A binder for this site had to cover nonpolar side chains and exposed backbone while living alongside many carboxylates, which are costly to strip of water unless given a partner. The target was a methylated-DNA--[protein]-cysteine S-methyltransferase from Raineyella, and the binder a 66-residue minibinder that met it with two helices. Every structure and binding outcome here came from prediction, and nothing was measured.

Target sequence: MDERLRWTEIATPFGGFVAAWTGDDDPVVRAAGFAPMTEVLAPLRHADVAPAPGPGPIRDDAEGVVRSAVLAHLDGDRTAYDRLRVDQPGAAFHQACWEVIRATRFGQRLSYGEVARAAGAPRGARAAANACAATRISWIIPVHRVIMADGSLGGYGGREDLKEALLDWEAALL

Starting binder: MSEKEKEYLEILEVLNKQMRIVSKQIVKYAVKAEVYGDKEAAKILKKLIKLYQEIRKVHRKVKHKL

Predicted structure:
């Protein structure tokens, strides 16, 4: 179908960040997260996206579009992730939630209810929380910015300290 | 705002500045280590990441006192 699945790991203050993409001259990010490669890429082996060509994912640590965007984001470029193409499976409402979340600004926080309202379901805060939990493309789609209405952080797949670390880092760069 | 709260806010600003400085060095050394394969830079990178994490531990403790 598309090009082979490629991935890289980038050291960050929050641990190793794994990102995976397809395409060589116009890459599309398919998964990303602060987790081992085997965990980040696991959903992609179920063919929920276009099948990866060839014998399997290729580690590609070259200074390409994806690595450069992550490093620029770490360096404080608040628009670096806007330049990345992302694609992941999800129902129309999940897709709408991810678009709302991706449009948030560096250092911004939204409640789950605010995401739901902006995505077209004003009473859908729980469904917006499910959309956040369902993302395969963490950080680049900044679900860590979505918190409880009372200001508490809410969940982050058991990684609430990581969620706080990402928010603290954004606040420190403002 | 109490005098204690003003002191905590000043400490947080110092820690924010330190985290910013260390984060920029992490980016620099990540390029050297991971793009250019510099093994000595990789050792420094690990130390910089640990330093960032230690600064953040203090930042978090001070923040939670407010």
């Amino acid at each position: 179908m598309d090009e082979r699945l490629r991935w890289t790991e980038i050291a960050t203050p929050f641990g190793g960040f794994v990102a995976a993409w397809t395409g060589d001259d116009d890459p599309v990010v398919r998964a990303a997260g602060f987790a081992p490669m085997t965990e980040v890429l696991a959903p992609l082996r179920h063919a929920d996206v276009a099948p990866a060509p060839g014998p399997g994912p290729i580690r590609d640590d070259a200074e390409g579009v994806v690595r450069s965007a992550v490093l620029a984001h770490l360096d404080g470029d608040r628009t670096a992730y806007d330049r990345l193409r992302v694609d992941q499976p999800g129902a129309a409402f999940h897709q709408a939630c991810w678009e709302v979340i991706r449009a948030t600004r560096f250092g911004q926080r939204l409640s789950y209810g605010e995401v739901a309202r902006a995505a077209g379901a004003p009473r859908g805060a729980r469904a917006a929380a499910n959309a956040c939990a369902a993302t395969r493309i963490s950080w680049i789609i900044p679900v860590h910015r979505v918190i409880m209405a009372d200001g508490s952080l809410g969940g982050y797949g058991g990684r609430e300290d990581l969620k706080e670390a990402l928010l603290d880092w954004e606040a420190a760069l403002l | 705002m109490s005098e204690k709260e003003k002191e905590y806010l000043e400490i947080l600003e110092v820690l924010n500045k330190q985290m910013r400085i260390v984060s920029k060095q992490i980016v620099k050394y990540a390029v050297k280590a991971e793009v250019y394969g510099d093994k000595e830079a990789a050792k420094i990178l690990k130390k910089l990441i640990k330093l960032y994490q230690e600064i953040r531990k203090v930042h978090r403790k001070v923040k939670h006192k407010l």

Each step mutated the best design so far, called the parent sequence, and was compared with it.

The first step was K17E+S23T, in the binder's first helix. K17 had no steady contact, while S23 hydrogen-bonded to the target's W169. The predicted outcome for binding was a large improvement, and the variant became the parent sequence. E17 remained free, and T23 traded the hydrogen bond for packing against the target's L74. Threonine's extra methyl group plausibly suited that nonpolar neighbor, although neither mutation was tested alone.

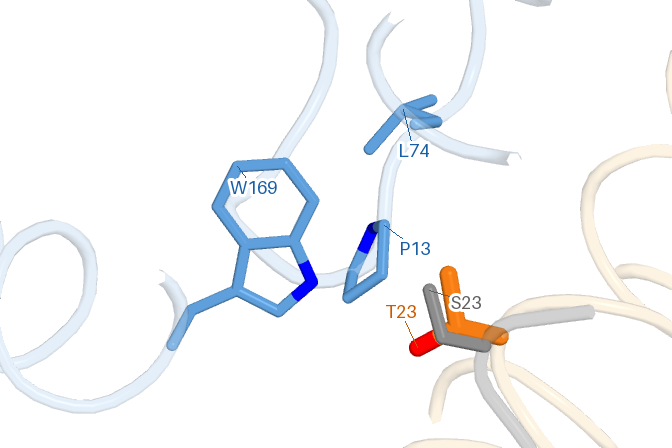
S23T beside the target's P13, L74 and W169, with the old side chain gray, the new one orange and target residues blue. Throughout, dashed lines are the polar contacts of just the one model drawn; the text counts only contacts that most of the models share.

In A30E+L45M, the binder's A30 had only grazed the target's A11 and L71, and L45, in the second helix, had rested on A11. Predicted binding was judged worse. M45 kept its contact, while E30 met the target's I10 and formed a salt bridge with R67. The binder's E34 lost its own bridge to R67 and its hold on A11, ending near the target's like-charged D61. The two glutamates may have competed for one arginine.

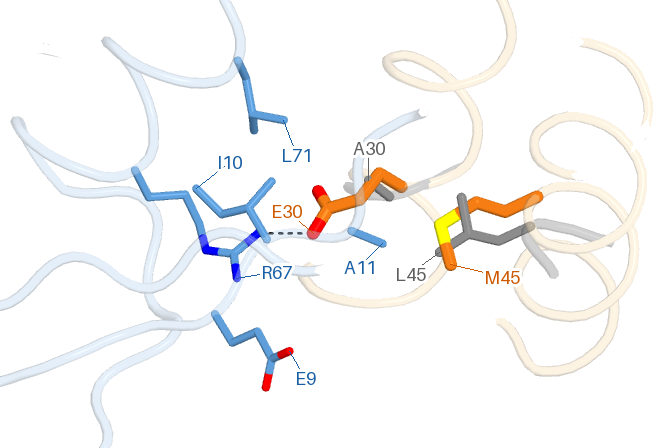
A30E+L45M with the target's I10, A11, R67 and L71.

T23N replaced the threonine lying against the target's L74. The mutation preserved modelled binding, and the parent sequence stood. N23 hydrogen-bonded to the target's W169 and L74 backbone, so polar contacts apparently could substitute for packing here.

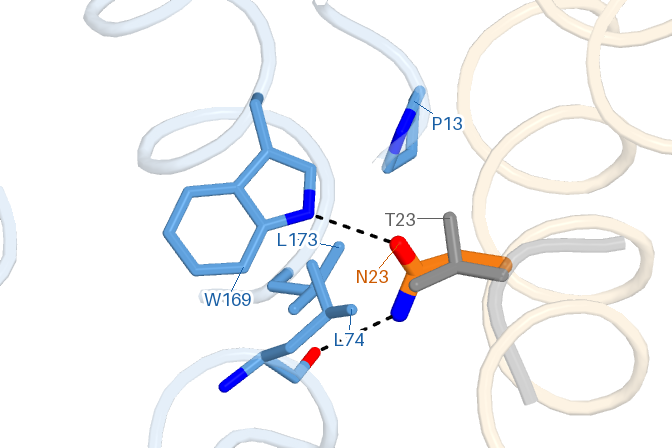
T23N among the target's P13, L74, W169 and L173.

R60K shortened a second-helix residue that formed salt bridges with the target's D161 and E164. The variant showed essentially unchanged predicted binding and was set aside. K60 bridged only to D161, suggesting that one ion pair sufficed.

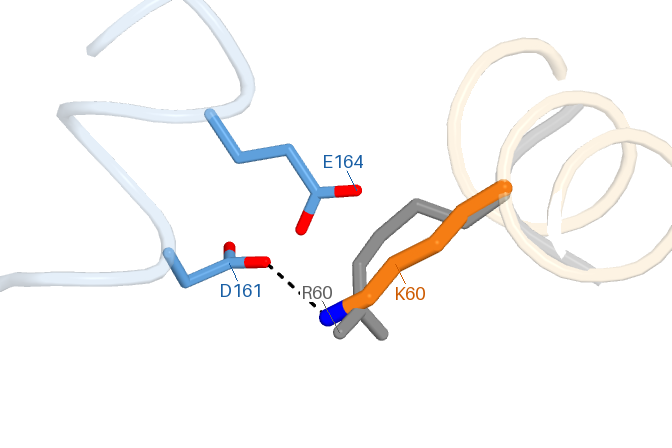
R60K facing the target's D161 and E164.

V35A+L45A trimmed two binder side chains, which had touched the target's E63 and A11 respectively. The computed outcome was a steep decline. Neither alanine held a steady contact, and the binder's T23 and E34 lost the target's L74 and A11. Removing nonpolar bulk probably disturbed how the helices sat.

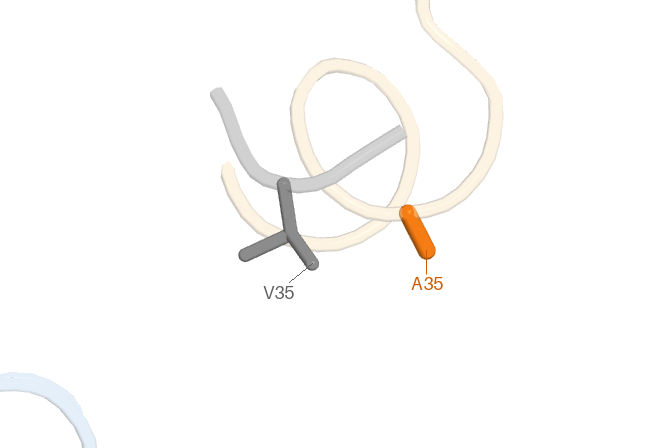
V35A, with the parent laid onto the variant's pose and no target residue near enough to draw.

I26W enlarged a first-helix residue that packed against the target's P13. Against the parent sequence, predicted binding was judged far worse. W26 reached the target's A11, T12, P13, L71 and L74, but the binder's T23 lost L74, V27 lost L71, and E34 lost its bond to the A11 backbone. The indole seemed to win its contacts by displacing its neighbors.

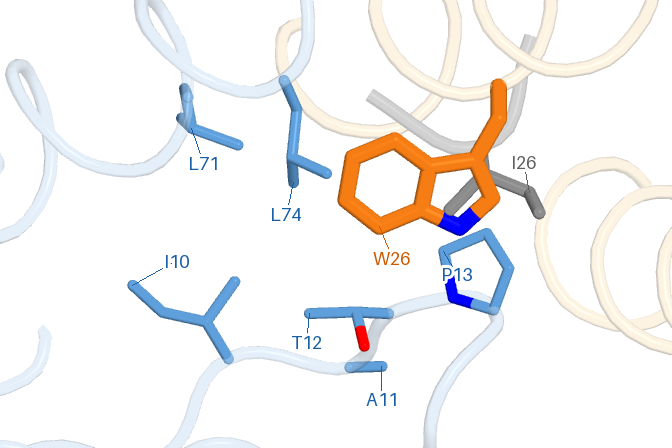
I26W amid the target's A11, T12, P13, L71 and L74.

R20K+H59K altered both helices, where R20 had lain against the target's L173 and H59 against D168. Together the mutations sharply loosened predicted binding. The variant could not be placed on the target with confidence, leaving no contacts to explain the loss or apportion it.

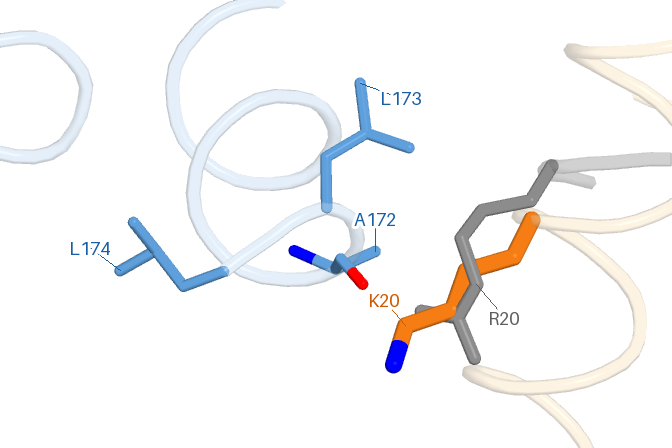
R20K near the target's A172, L173 and L174.

R56Y replaced a second-helix arginine that bridged to the target's D161 and D168 and touched A165. The variant showed improved predicted binding and became the parent sequence. Y56 packed against A165 and D168 and hydrogen-bonded to D168. Nearby, the binder's I49 gained the target's A11, Y52 gained W169, and Q53 bonded to the P13 backbone. The ring probably covered the small alanine better, while its hydroxyl could still serve a carboxylate.

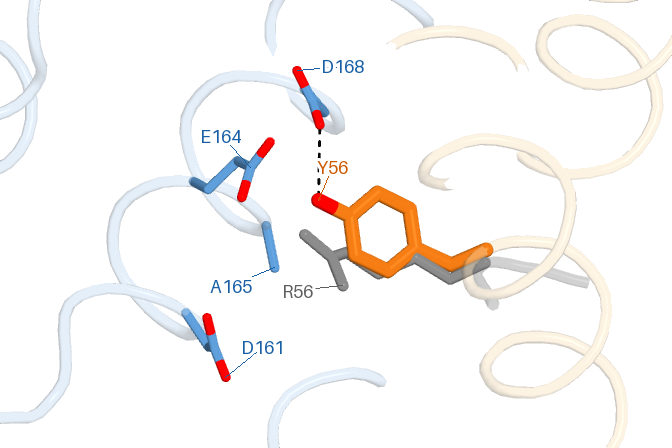
R56Y with the target's D161, E164, A165 and D168.

K50E reversed a second-helix charge that had no steady partner on the target. The predicted outcome was no real change, and the mutation was not kept. E50 also lacked a partner, consistent with a position facing solvent.

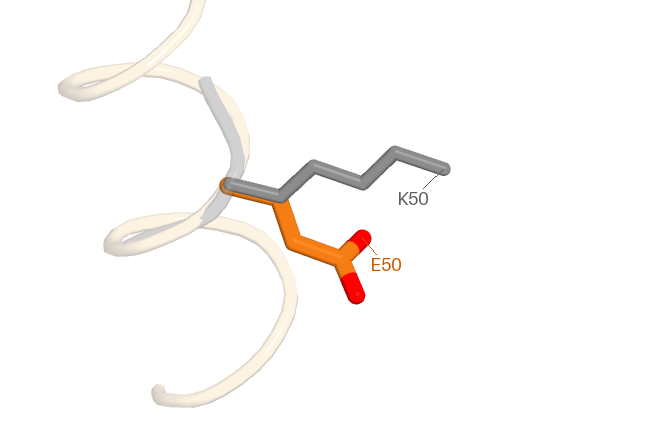
K50E, with no target residue near enough to draw.

R20D removed an arginine that hydrogen-bonded to the target's A172 backbone and touched L173. Modelled binding was judged equivalent, so the parent sequence remained. D20 still met L173, but the backbone bond disappeared, as did the salt bridge from the binder's K24 to the target's D75. Both seemed dispensable. This tolerance cast suspicion on H59K in the earlier pair, without isolating it.

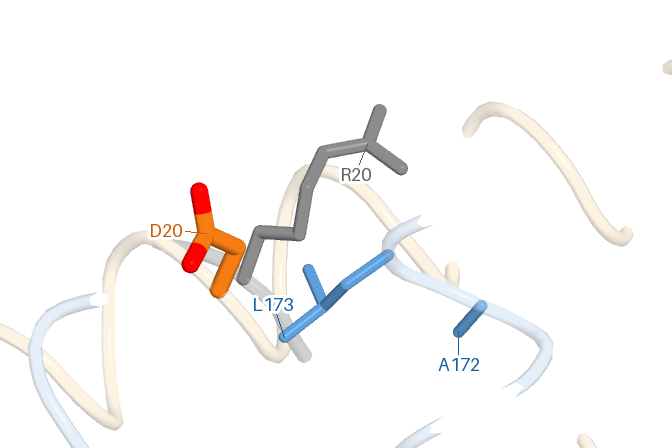
R20D beside the target's A172 and L173.

V35S put a small polar group in place of the binder valine touching the target's E63. The mutation preserved predicted binding and was not retained. S35 scarcely reached E63, and the binder's E34 again lost its bond to the target's A11 backbone, evidently without penalty. In hindsight, L45A looked the likelier liability in the double alanine variant.

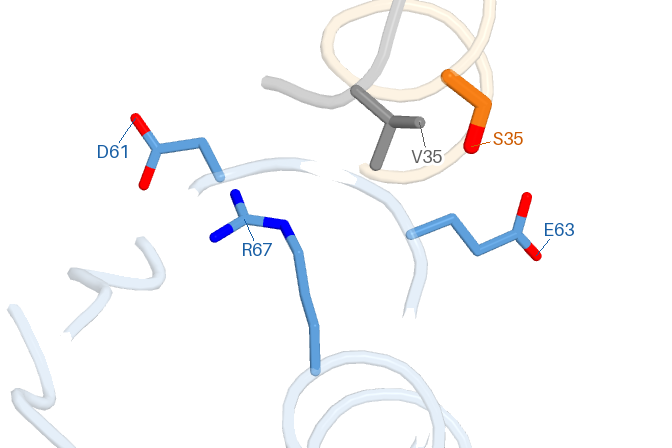
V35S with the target's D61, E63 and R67.

V35I instead enlarged that same neighbor of the target's E63. The variant showed about the same computed binding, and valine stayed. I35 touched the target's R67 as well as E63, but extra contact along this polar edge apparently counted for little.

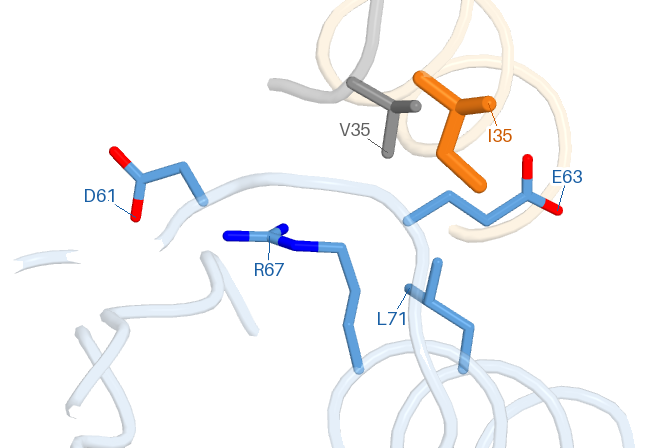
V35I with the target's D61, E63, R67 and L71.

In V27F+R60E, the binder's V27 had nestled against the target's L71, L74 and D75, and R60 had paired with D161 and E164. The predicted outcome was a large decline, with no reliable bound arrangement. A phenyl ring might have crowded the leucines, and a glutamate might have repelled the carboxylates, but the two effects could not be separated.

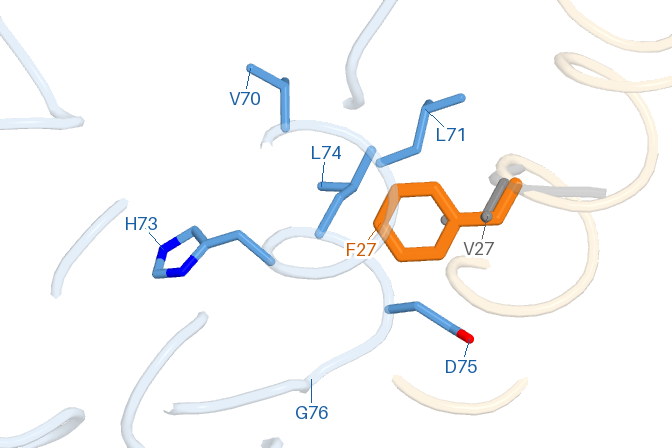
V27F near the target's L71, L74 and D75, with the variant laid onto the parent's pose.

K24F+V35Y added two rings to the first helix, where K24 had bonded to both side chain and backbone of the target's D75, and V35 had touched E63. Predicted binding was judged equivalent, and neither was adopted. F24 lay against D75, and Y35 against the target's E63 and L71. Both positions seemed to have room for bulk without profiting from it.

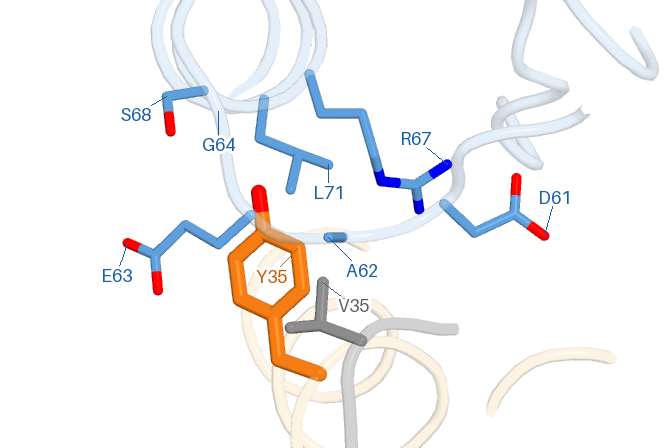
V35Y with the target's E63, R67 and L71.

Y52E replaced a second-helix ring that packed against the target's P13, F14 and W169. The mutation greatly loosened predicted binding, and no trustworthy complex emerged. The likely cause was the loss of aromatic packing, compounded by placing a charge against a nonpolar patch.

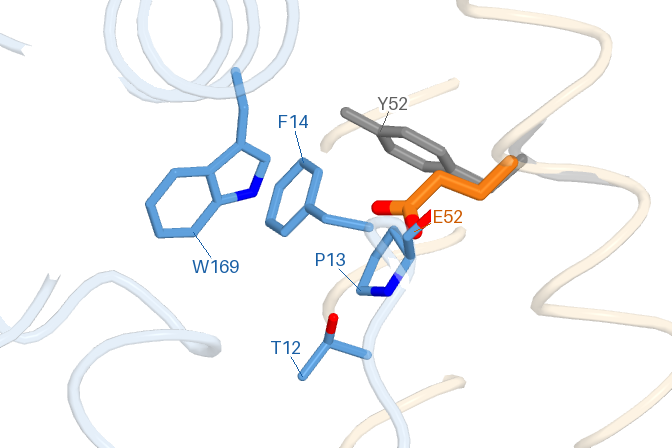
Y52E with the target's T12, P13, F14 and W169, the variant laid onto the parent's pose.

N16M+K24R changed the binder residues touching the target's A172 and D75 respectively. The variant showed unchanged predicted binding and was passed over. M16 still met A172, whereas R24 only brushed D75, again suggesting that this salt bridge contributed little.

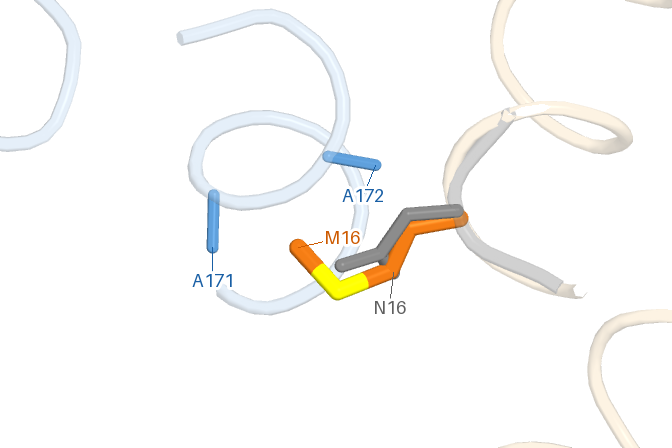
N16M beside the target's A171 and A172.

N16S+K63R shrank the binder's asparagine on the target's A172 and exchanged the lysine bridging to E164 and D168. The computed outcome was no appreciable change, leaving the parent sequence in place. S16 kept its contact and R63 kept both bridges, so either cation appeared adequate.

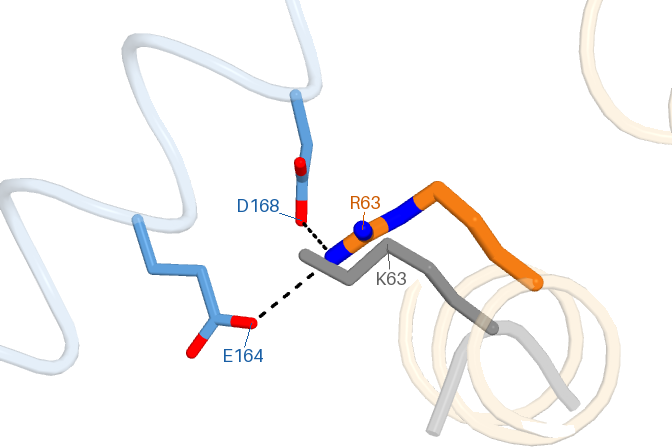
K63R facing the target's E164 and D168.

The best design was therefore the parent sequence carrying K17E+S23T+R56Y. Its interface was modelled with confidence, and its predicted binding was far better than that of the start.

Final binder: MSEKEKEYLEILEVLNEQMRIVTKQIVKYAVKAEVYGDKEAAKILKKLIKLYQEIYKVHRKVKHKL

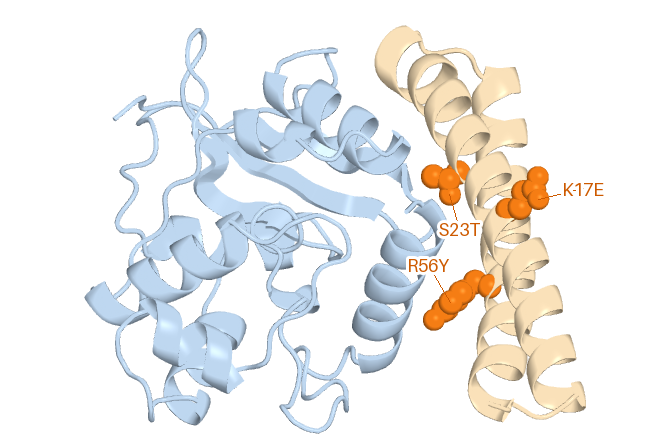
The final complex, target pale blue and binder pale orange, with the mutated side chains as orange spheres.

The predictions favored a binder that fitted the target's nonpolar patch closely. That meant an aromatic Y52 against the target's P13, F14 and W169, a compact I26 on P13, and threonine or asparagine at binder position 23 beside L74. Keeping the binder's V27, A30, L45 and H59 was also favored, though each was tested only in a double mutant. Along the target's acidic helix, tyrosine outdid arginine at binder position 56, over A165 and D168, while lysine or arginine served at 60 and 63. Binder positions 16, 20, 24, 35 and 50 accepted varied chemistry without gain. The clearest things to avoid were tryptophan at 26 and glutamate at 52. Less certainly, the models argued against a large ring at 27, an acid at 30 or 60, alanine at 45 and lysine at 59.